A glutamate on the outer face of a helix was the landmark of this site on the PpiC domain of the chaperone SurA from Alcanivorax borkumensis. A second glutamate lay one turn along, followed by an alanine and a short glycine-serine loop. The binder was a nanobody, numbered here sequentially rather than by an antibody scheme. Every structure and binding effect described was computed, not measured.

Target sequence: QEDFRLGHILIRVPSEARPQQISQARAKAKEIIERLEAGSDFQQLAIALSDGPNALEGGDLGWRPAAQWPTLFAENAINLKKGEFSQPLRSGAGFHILKMID

Starting nanobody: QVQLVETGGGLVQAGGSLRLSCVASGGTSRIRYVGWFRQAPGKERDFVAGIALLSGNAYYQDSVKGRFTISRDNAKNTVYLQMNSLKPEDTAVYYCKASWRVYDGGTRRVTVWGRGTLVTVSS

This is the structural model for those sequences.
Amino acid sequence: QEDFRLGHILIRVPSEARPQQISQARAKAKEIIERLEAGSDFQQLAIALSDGPNALEGGDLGWRPAAQWPTLFAENAINLKKGEFSQPLRSGAGFHILKMID
Amino acid sequence: QVQLVETGGGLVQAGGSLRLSCVASGGTSRIRYVGWFRQAPGKERDFVAGIALLSGNAYYQDSVKGRFTISRDNAKNTVYLQMNSLKPEDTAVYYCKASWRVYDGGTRRVTVWGRGTLVTVSS
Repeated sequence: QEDFRLGHILIRVPSEARPQQISQARAKAKEIIERLEAGSDFQQLAIALSDGPNALEGGDLGWRPAAQWPTLFAENAINLKKGEFSQPLRSGAGFHILKMID
Repeated sequence: QVQLVETGGGLVQAGGSLRLSCVASGGTSRIRYVGWFRQAPGKERDFVAGIALLSGNAYYQDSVKGRFTISRDNAKNTVYLQMNSLKPEDTAVYYCKASWRVYDGGTRRVTVWGRGTLVTVSS
């Protein structure tokens, strides 16, 4: 039972999105990954680009026990080391990028 | 093993220009991303600019957009940082970082740093 502190970026996809809208959101998420890989700061990207509820806080969702994260987040965060980030993760809300802050 | 050497630093007046070079050697075909970072005395090392070597896409910290340009010459295994309109606050040691991913049962990022080159911008 581990606590995680996760950073979060969401690229929103509407529930009735057409395939082109989904493809555009996927491309935007992959661009954010490329920026992160090139050295860009996760918190600054979240402030600038995230559709998520904590975007203005740099995407920081704070500490939670593993059981209190959504299953999608917990399953993909467990193998991240501090400072690492996930590939884009698809949900009904859109594409998520996670960072293991702590 | 990949090694990085930065050159091109020096003393320059405000408003002037410098071009930094990051020359890579040793297994360089694996490198996928190169970034420039800088560290002023008493501060943390901060991202300046980065480039994805396959796509050529370049990314910049807001404070340097329009003044700095990162570029690559893959044949020479060299990444450049052209710094124009330099300001005293650009004074720092500039570091080159190279990174790539290795598949070994999972995805692992490997990072190599250069030793840095000093840039001093006088008023």

In the starting model, the binder's CDR2 gathered around target E34, its CDR3 reached target E37, and framework residue F47 rested on target G39 and S40. This was the first reference, the best design so far, against which mutations were compared. All mutations were in the binder.

The first design, V34->A/G50->L, changed two residues that only grazed target A38. With these mutations, the complex was predicted to form far less readily, and the model found no convincing pose. A glycine lying against the target may leave no room for leucine, though the smaller residue at binder position 34 could also have mattered.

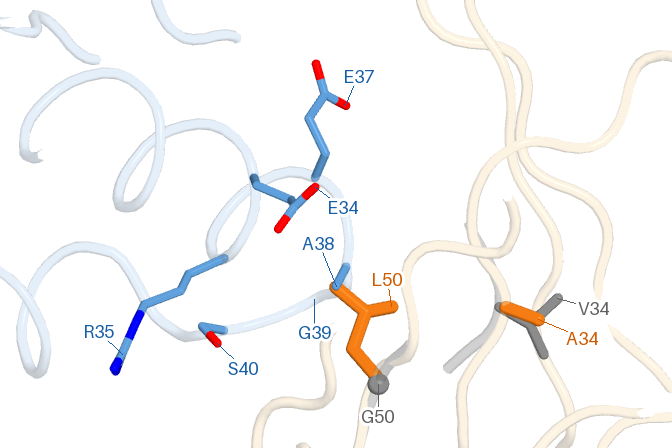
G50->L/V34->A on the reference pose near target E34, E37 and A38, with old side chains gray, new ones orange and target residues blue. Only one of the repeated predictions is pictured each time, with dashes for its possible hydrogen bonds; only those that persist from model to model count as bonds in the text.

V34->F/G106->Q replaced the same valine and a CDR3 glycine with no lasting target contact. This variant was predicted to bind about as well as the reference and was not kept. Binder F34 still only brushed target A38 and Q106 found no steady partner, so the interface gained little.

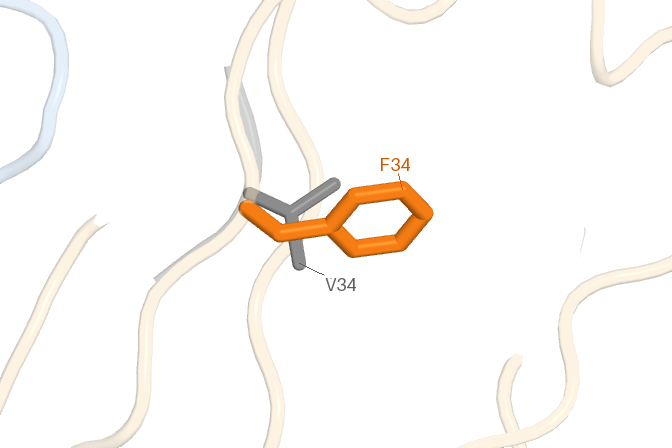
V34->F, with no target residue close enough to draw.

G35->R/R109->D altered a glycine at the edge of target A38 and an arginine salt-bridged to target E37. The pair likely disfavored complex formation, and strongly. No reliable pose emerged. Aspartate would face a like charge on the target, while the new arginine may have been too bulky.

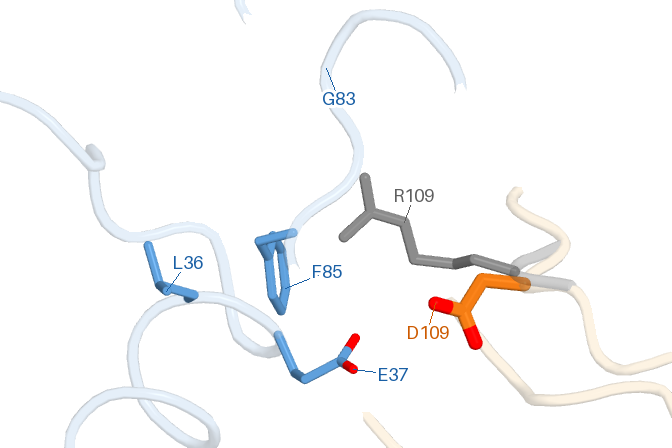
R109->D on the reference pose, near target E37 and F85.

Y33->A/G50->Y removed a ring lying on target E37 and A38 and added one beside that alanine. Predicted binding fell sharply, leaving no dependable arrangement. The new tyrosine apparently could not stand in for the old, and may have crowded the helix.

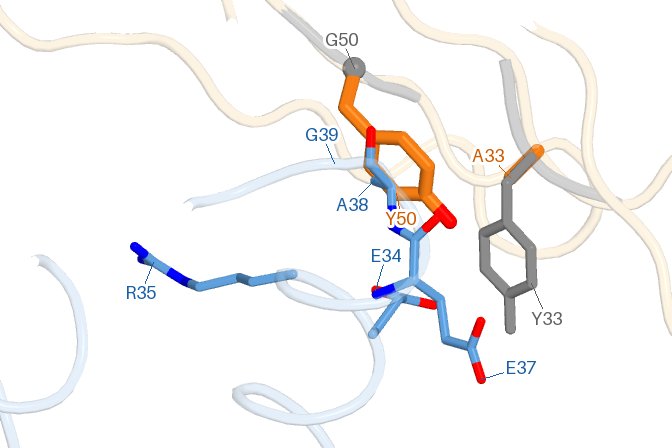
G50->Y/Y33->A on the reference pose, near target E37 and A38.

In Y59->N/R101->D, the tyrosine had hydrogen-bonded to target E34 and leaned on E34 and R35, while the arginine had paired with target E37. With both replaced, the complex was expected to form much less readily. The binder had no clear placement, plausibly because its hold on both glutamates was disturbed at once.

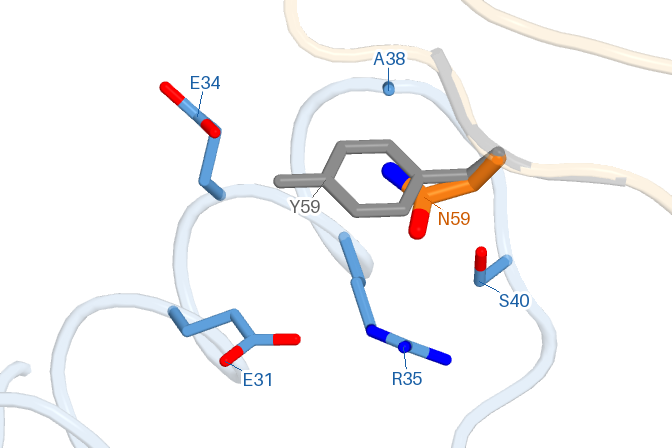
Y59->N on the reference pose, near target E34 and R35.

A52->L/S55->Q/Y59->M changed three neighbors of target E34: the alanine packed against it, and the serine and tyrosine gave it hydrogen bonds. The variant was a far weaker predicted binder, without a settled pose. Methionine has no hydroxyl to offer, and the longer leucine and glutamine probably fitted poorly around the carboxylate.

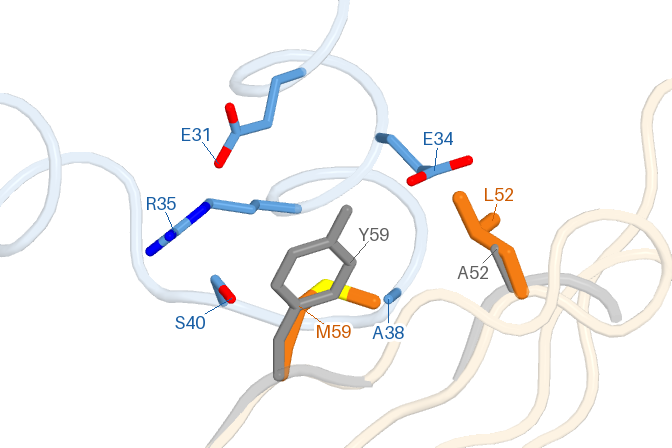
Y59->M/A52->L on the reference pose, near target E34 and R35.

G50->Y/A52->N/S55->N replaced the glycine by target A38 and the alanine and serine touching target E34. These mutations likely worked heavily against complex formation, and the docking became uncertain. Asparagine can donate hydrogen bonds, but enlarging three close-set residues may have held the loop off the helix.

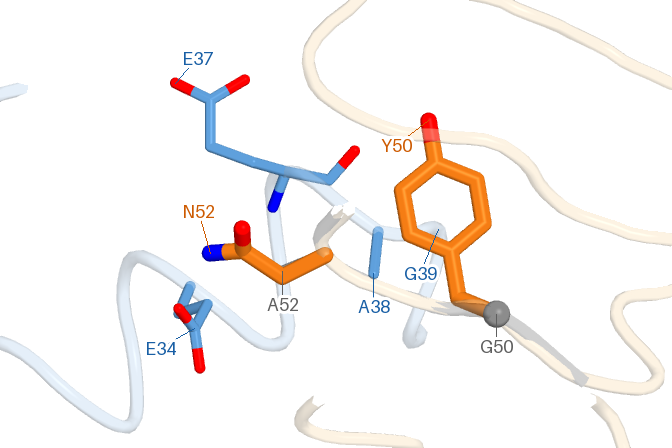
G50->Y/A52->N on the reference pose, near target E34 and A38.

L54->E/R109->Q/T111->V changed the arginine paired with target E37 and two residues with no steady contact. Predicted binding went up, and this design became the reference. Binder Q109 hydrogen-bonded to target E37, while E54 and V111 still made no lasting contact. With binder R101 already supplying a positive charge, a neutral donor may have sufficed, but the contacts did not explain the gain or show which mutation caused it.

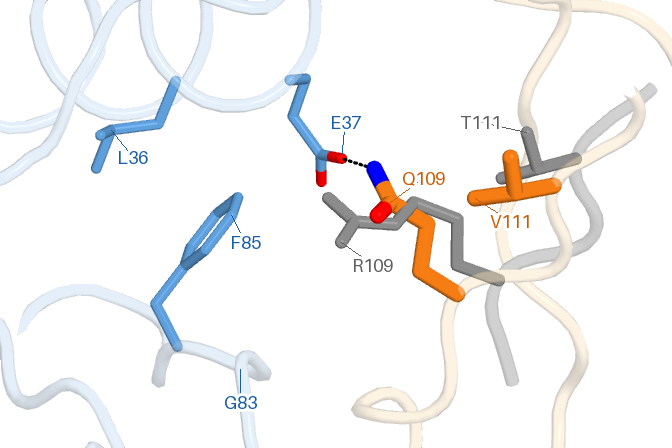
R109->Q/T111->V, near target L36, E37 and F85.

G50->S/T107->N/R108->V involved the glycine by target A38, a threonine without a partner, and an arginine close to the like-charged target K81. The complex was predicted to form far less readily, and no pose was trustworthy. Any relief of repulsion was evidently not enough; perhaps even serine was too large at binder position 50.

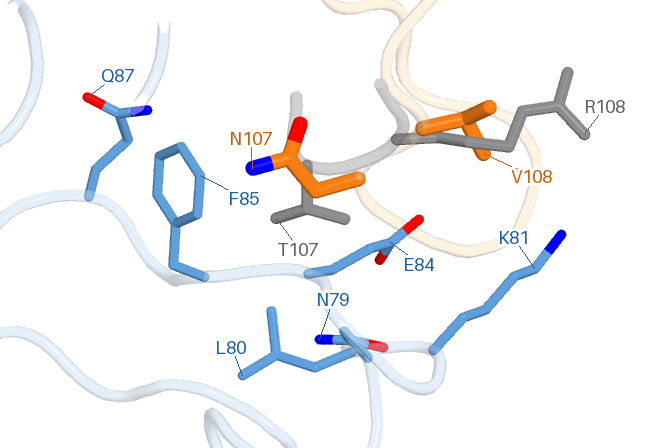
T107->N/R108->V, near target N79, K81 and E84.

Y59->I/T107->V replaced that threonine and the tyrosine that bonded to target E34 and covered E34, R35 and A38. This variant was a much weaker binder in the prediction and could not be placed reliably. Since the threonine had no steady contact, losing the tyrosine's ring and hydroxyl was the likelier cause.

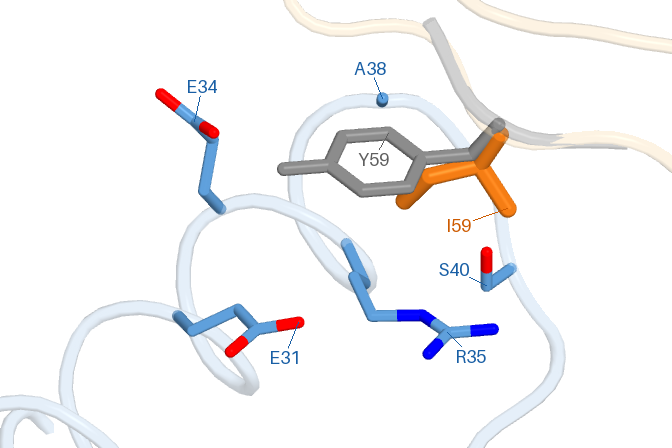
Y59->I on the reference pose, near target E34, R35 and A38.

Y33->V/A52->G/Q109->R altered the ring on target E37 and A38, the methyl on target E34, and the glutamine bonded to target E37. The combination likely disfavored complex formation severely, with no credible pose. Arginine had been accommodated at 109 in the starting binder, so suspicion fell on the packing lost at the other two positions.

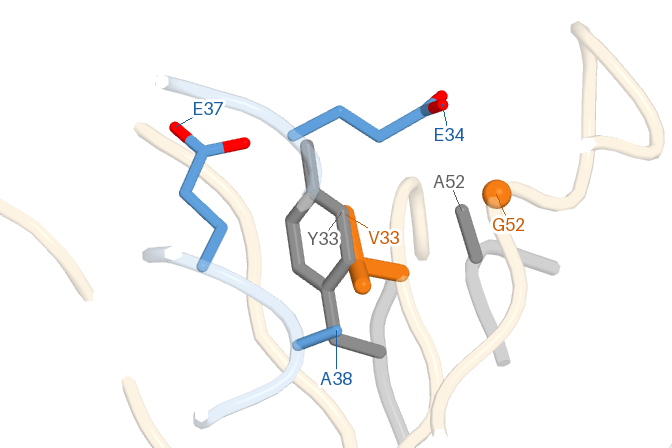
Y33->V/A52->G, near target E34, E37 and A38.

R101->S/V102->G/Q109->S replaced both polar partners of target E37 and a valine with no steady contact. Computed binding dropped steeply, and the pose was no longer defined. Serines were probably too short to reach the glutamate, and glycine may have loosened CDR3.

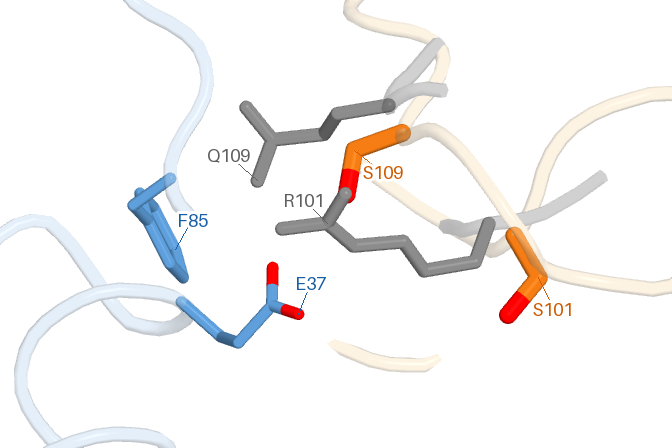
Q109->S/R101->S on the reference pose, near target E37 and F85.

V34->F/G106->Q returned on the current reference, where the valine grazed target A38 and the glycine had no partner. This time the complex was predicted to form more readily, and the design became the reference. Binder F34 remained marginal, but Q106 lay against target N79 and hydrogen-bonded to its backbone. Binder R108 also bonded to that backbone and packed on target E84, while binder Q61 gained a hydrogen bond to target Q44. The same pair had made no difference earlier, so its effect seemed to depend on the intervening mutations, perhaps through the set of CDR3.

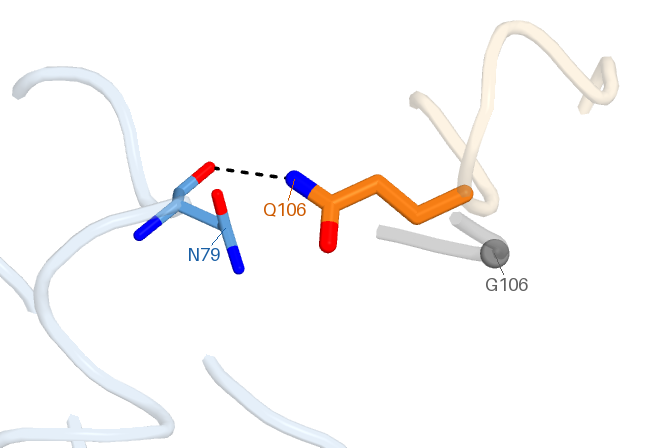
G106->Q, beside target N79.

G35->A/A52->P changed small residues next to target A38 and E34, respectively. The variant was predicted to be a far weaker binder and lacked a convincing pose. Even a methyl may have been unwelcome at binder position 35, and proline could have distorted CDR2.

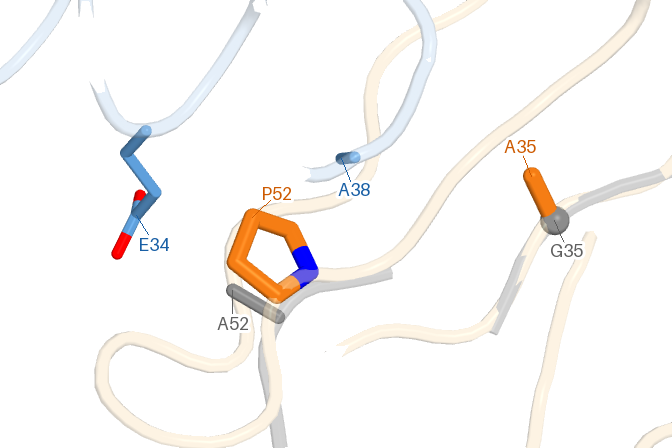
A52->P/G35->A on the reference pose, near target E34 and A38.

N57->I/Q106->S replaced hydrogen-bond partners of target E34 and the target N79 backbone. Together they likely hindered complex formation greatly, and no pose stood out. Isoleucine cannot donate to a carboxylate, and since earlier references had docked with glycine at 106, the asparagine was probably the greater loss.

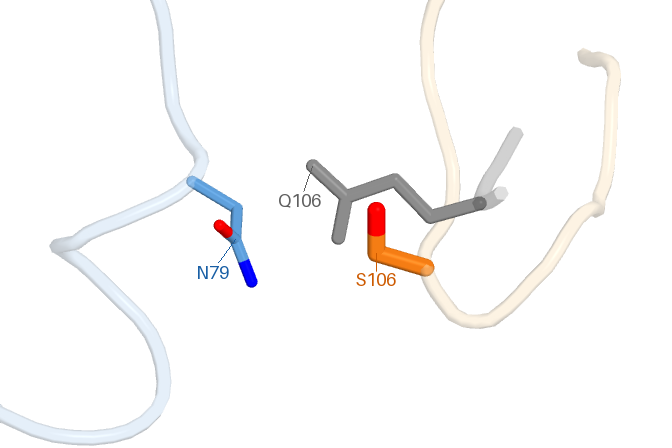
Q106->S on the reference pose, beside target N79.

G50->Y/K97->F/S99->F put rings at three positions that had lightly touched target A38, G39 and E37, respectively. Predicted binding went down a long way, with no reliable docking. Those light contacts probably marked tight spaces rather than cavities to fill.

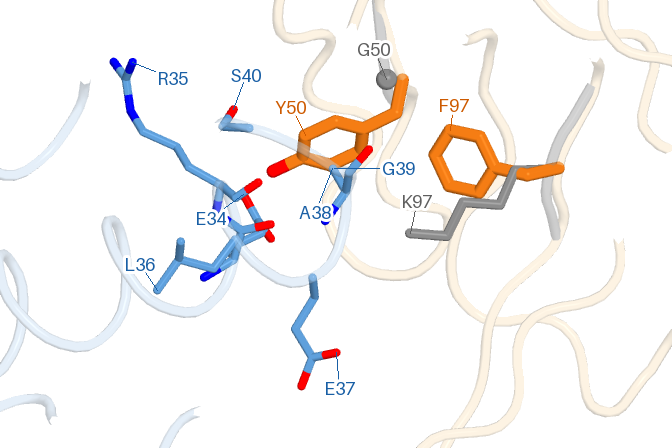
G50->Y/K97->F on the reference pose, near target E37, A38 and G39.

Y33->Q/G35->E/Y59->F changed the ring on target E37 and A38, the glycine by A38, and the tyrosine bonded to target E34. With these mutations, the complex was expected to form less readily. The binder adopted a different pose, with Q33 on target A38 and hydrogen-bonded to S40, E35 grazing target R35 and S40, and F59 on target E31 and R35. Without its hydroxyl, the ring no longer bonded to target E34, and the new contacts apparently did not compensate.

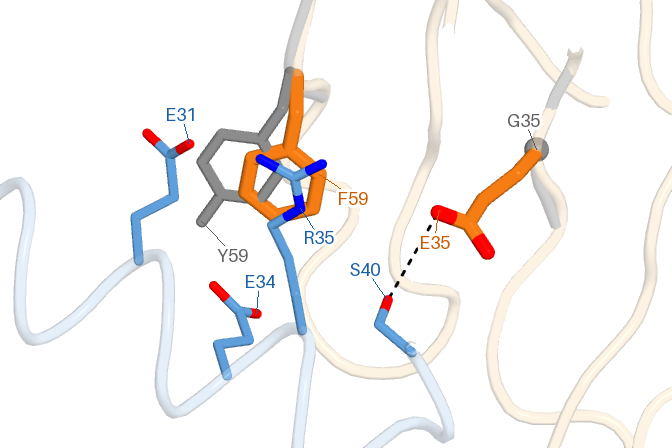
Y59->F/G35->E near target E31, E34, R35 and S40, with the old binder laid onto the new pose.

Y33->L/A52->T/R108->F replaced the residues packed on target E37, A38 and E34, plus the arginine that now bonded to the target N79 backbone, lay against K81 and salt-bridged E84. The variant was a much weaker predicted binder, with no secure pose. Phenylalanine could make neither polar interaction, and the branched leucine and threonine may have suited the helix poorly.

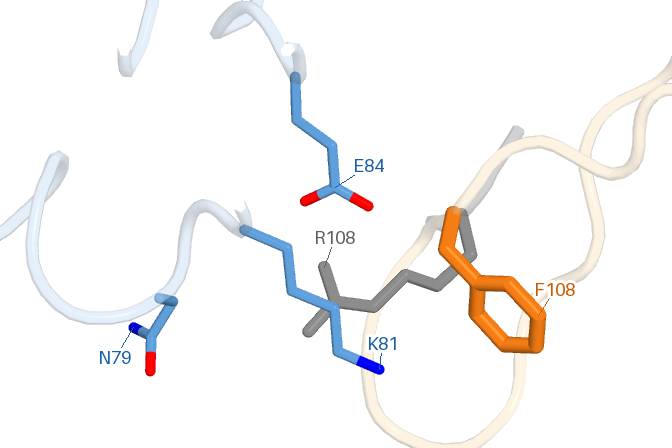
R108->F on the reference pose, near target N79, K81 and E84.

G35->I/A52->L/N57->Q enlarged the glycine by target A38 and two residues touching target E34, one through a hydrogen bond. This likely disfavored complex formation by a wide margin, and the placement was again uncertain. Glutamine kept the amide, but the added bulk across these positions probably spoiled the close fit.

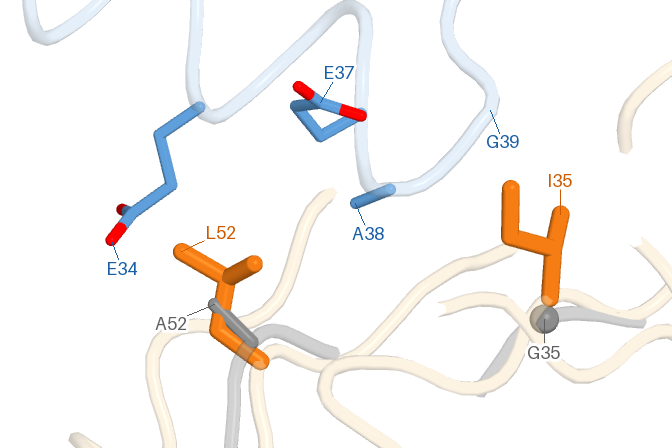
G35->I/A52->L on the reference pose, near target E34 and A38.

The best design overall carried V34->F/L54->E/G106->Q/R109->Q/T111->V. It was predicted to bind far better than the start, although its modelled interface was only moderately certain.

Final nanobody: QVQLVETGGGLVQAGGSLRLSCVASGGTSRIRYFGWFRQAPGKERDFVAGIALESGNAYYQDSVKGRFTISRDNAKNTVYLQMNSLKPEDTAVYYCKASWRVYDGQTRQVVVWGRGTLVTVSS

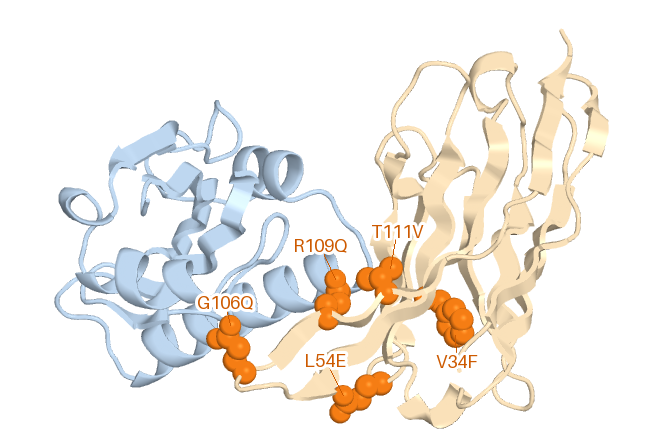
The final complex, with the target pale blue, the binder pale orange and side chains differing from the start as orange spheres.

The predictions favored a binder that surrounded target E34 with hydrogen-bond donors, namely S55, N57 and Y59, with a compact A52 alongside. Target E37 was best served by the binder's R101 salt bridge, a neutral donor at Q109, and the Y33 ring, which also covered target A38. Binder F37 and F47 supplied aromatic packing on target G39, with F47 extending to S40. At the edges, long polar side chains were favored: binder Q106 and R108 toward the target N79 backbone, R108 also toward target E84, and binder Q61 toward target Q44.

The predictions argued against acidic residues facing target E37, against losing either contacting tyrosine, and against replacing the binder's G35, G50 or A52, since every design that did so fared worse. Because mutations always came in groups, these individual preferences remained inferences. Taken together, they favored keeping the center small and close to the helix, and adding polar contacts at the rim.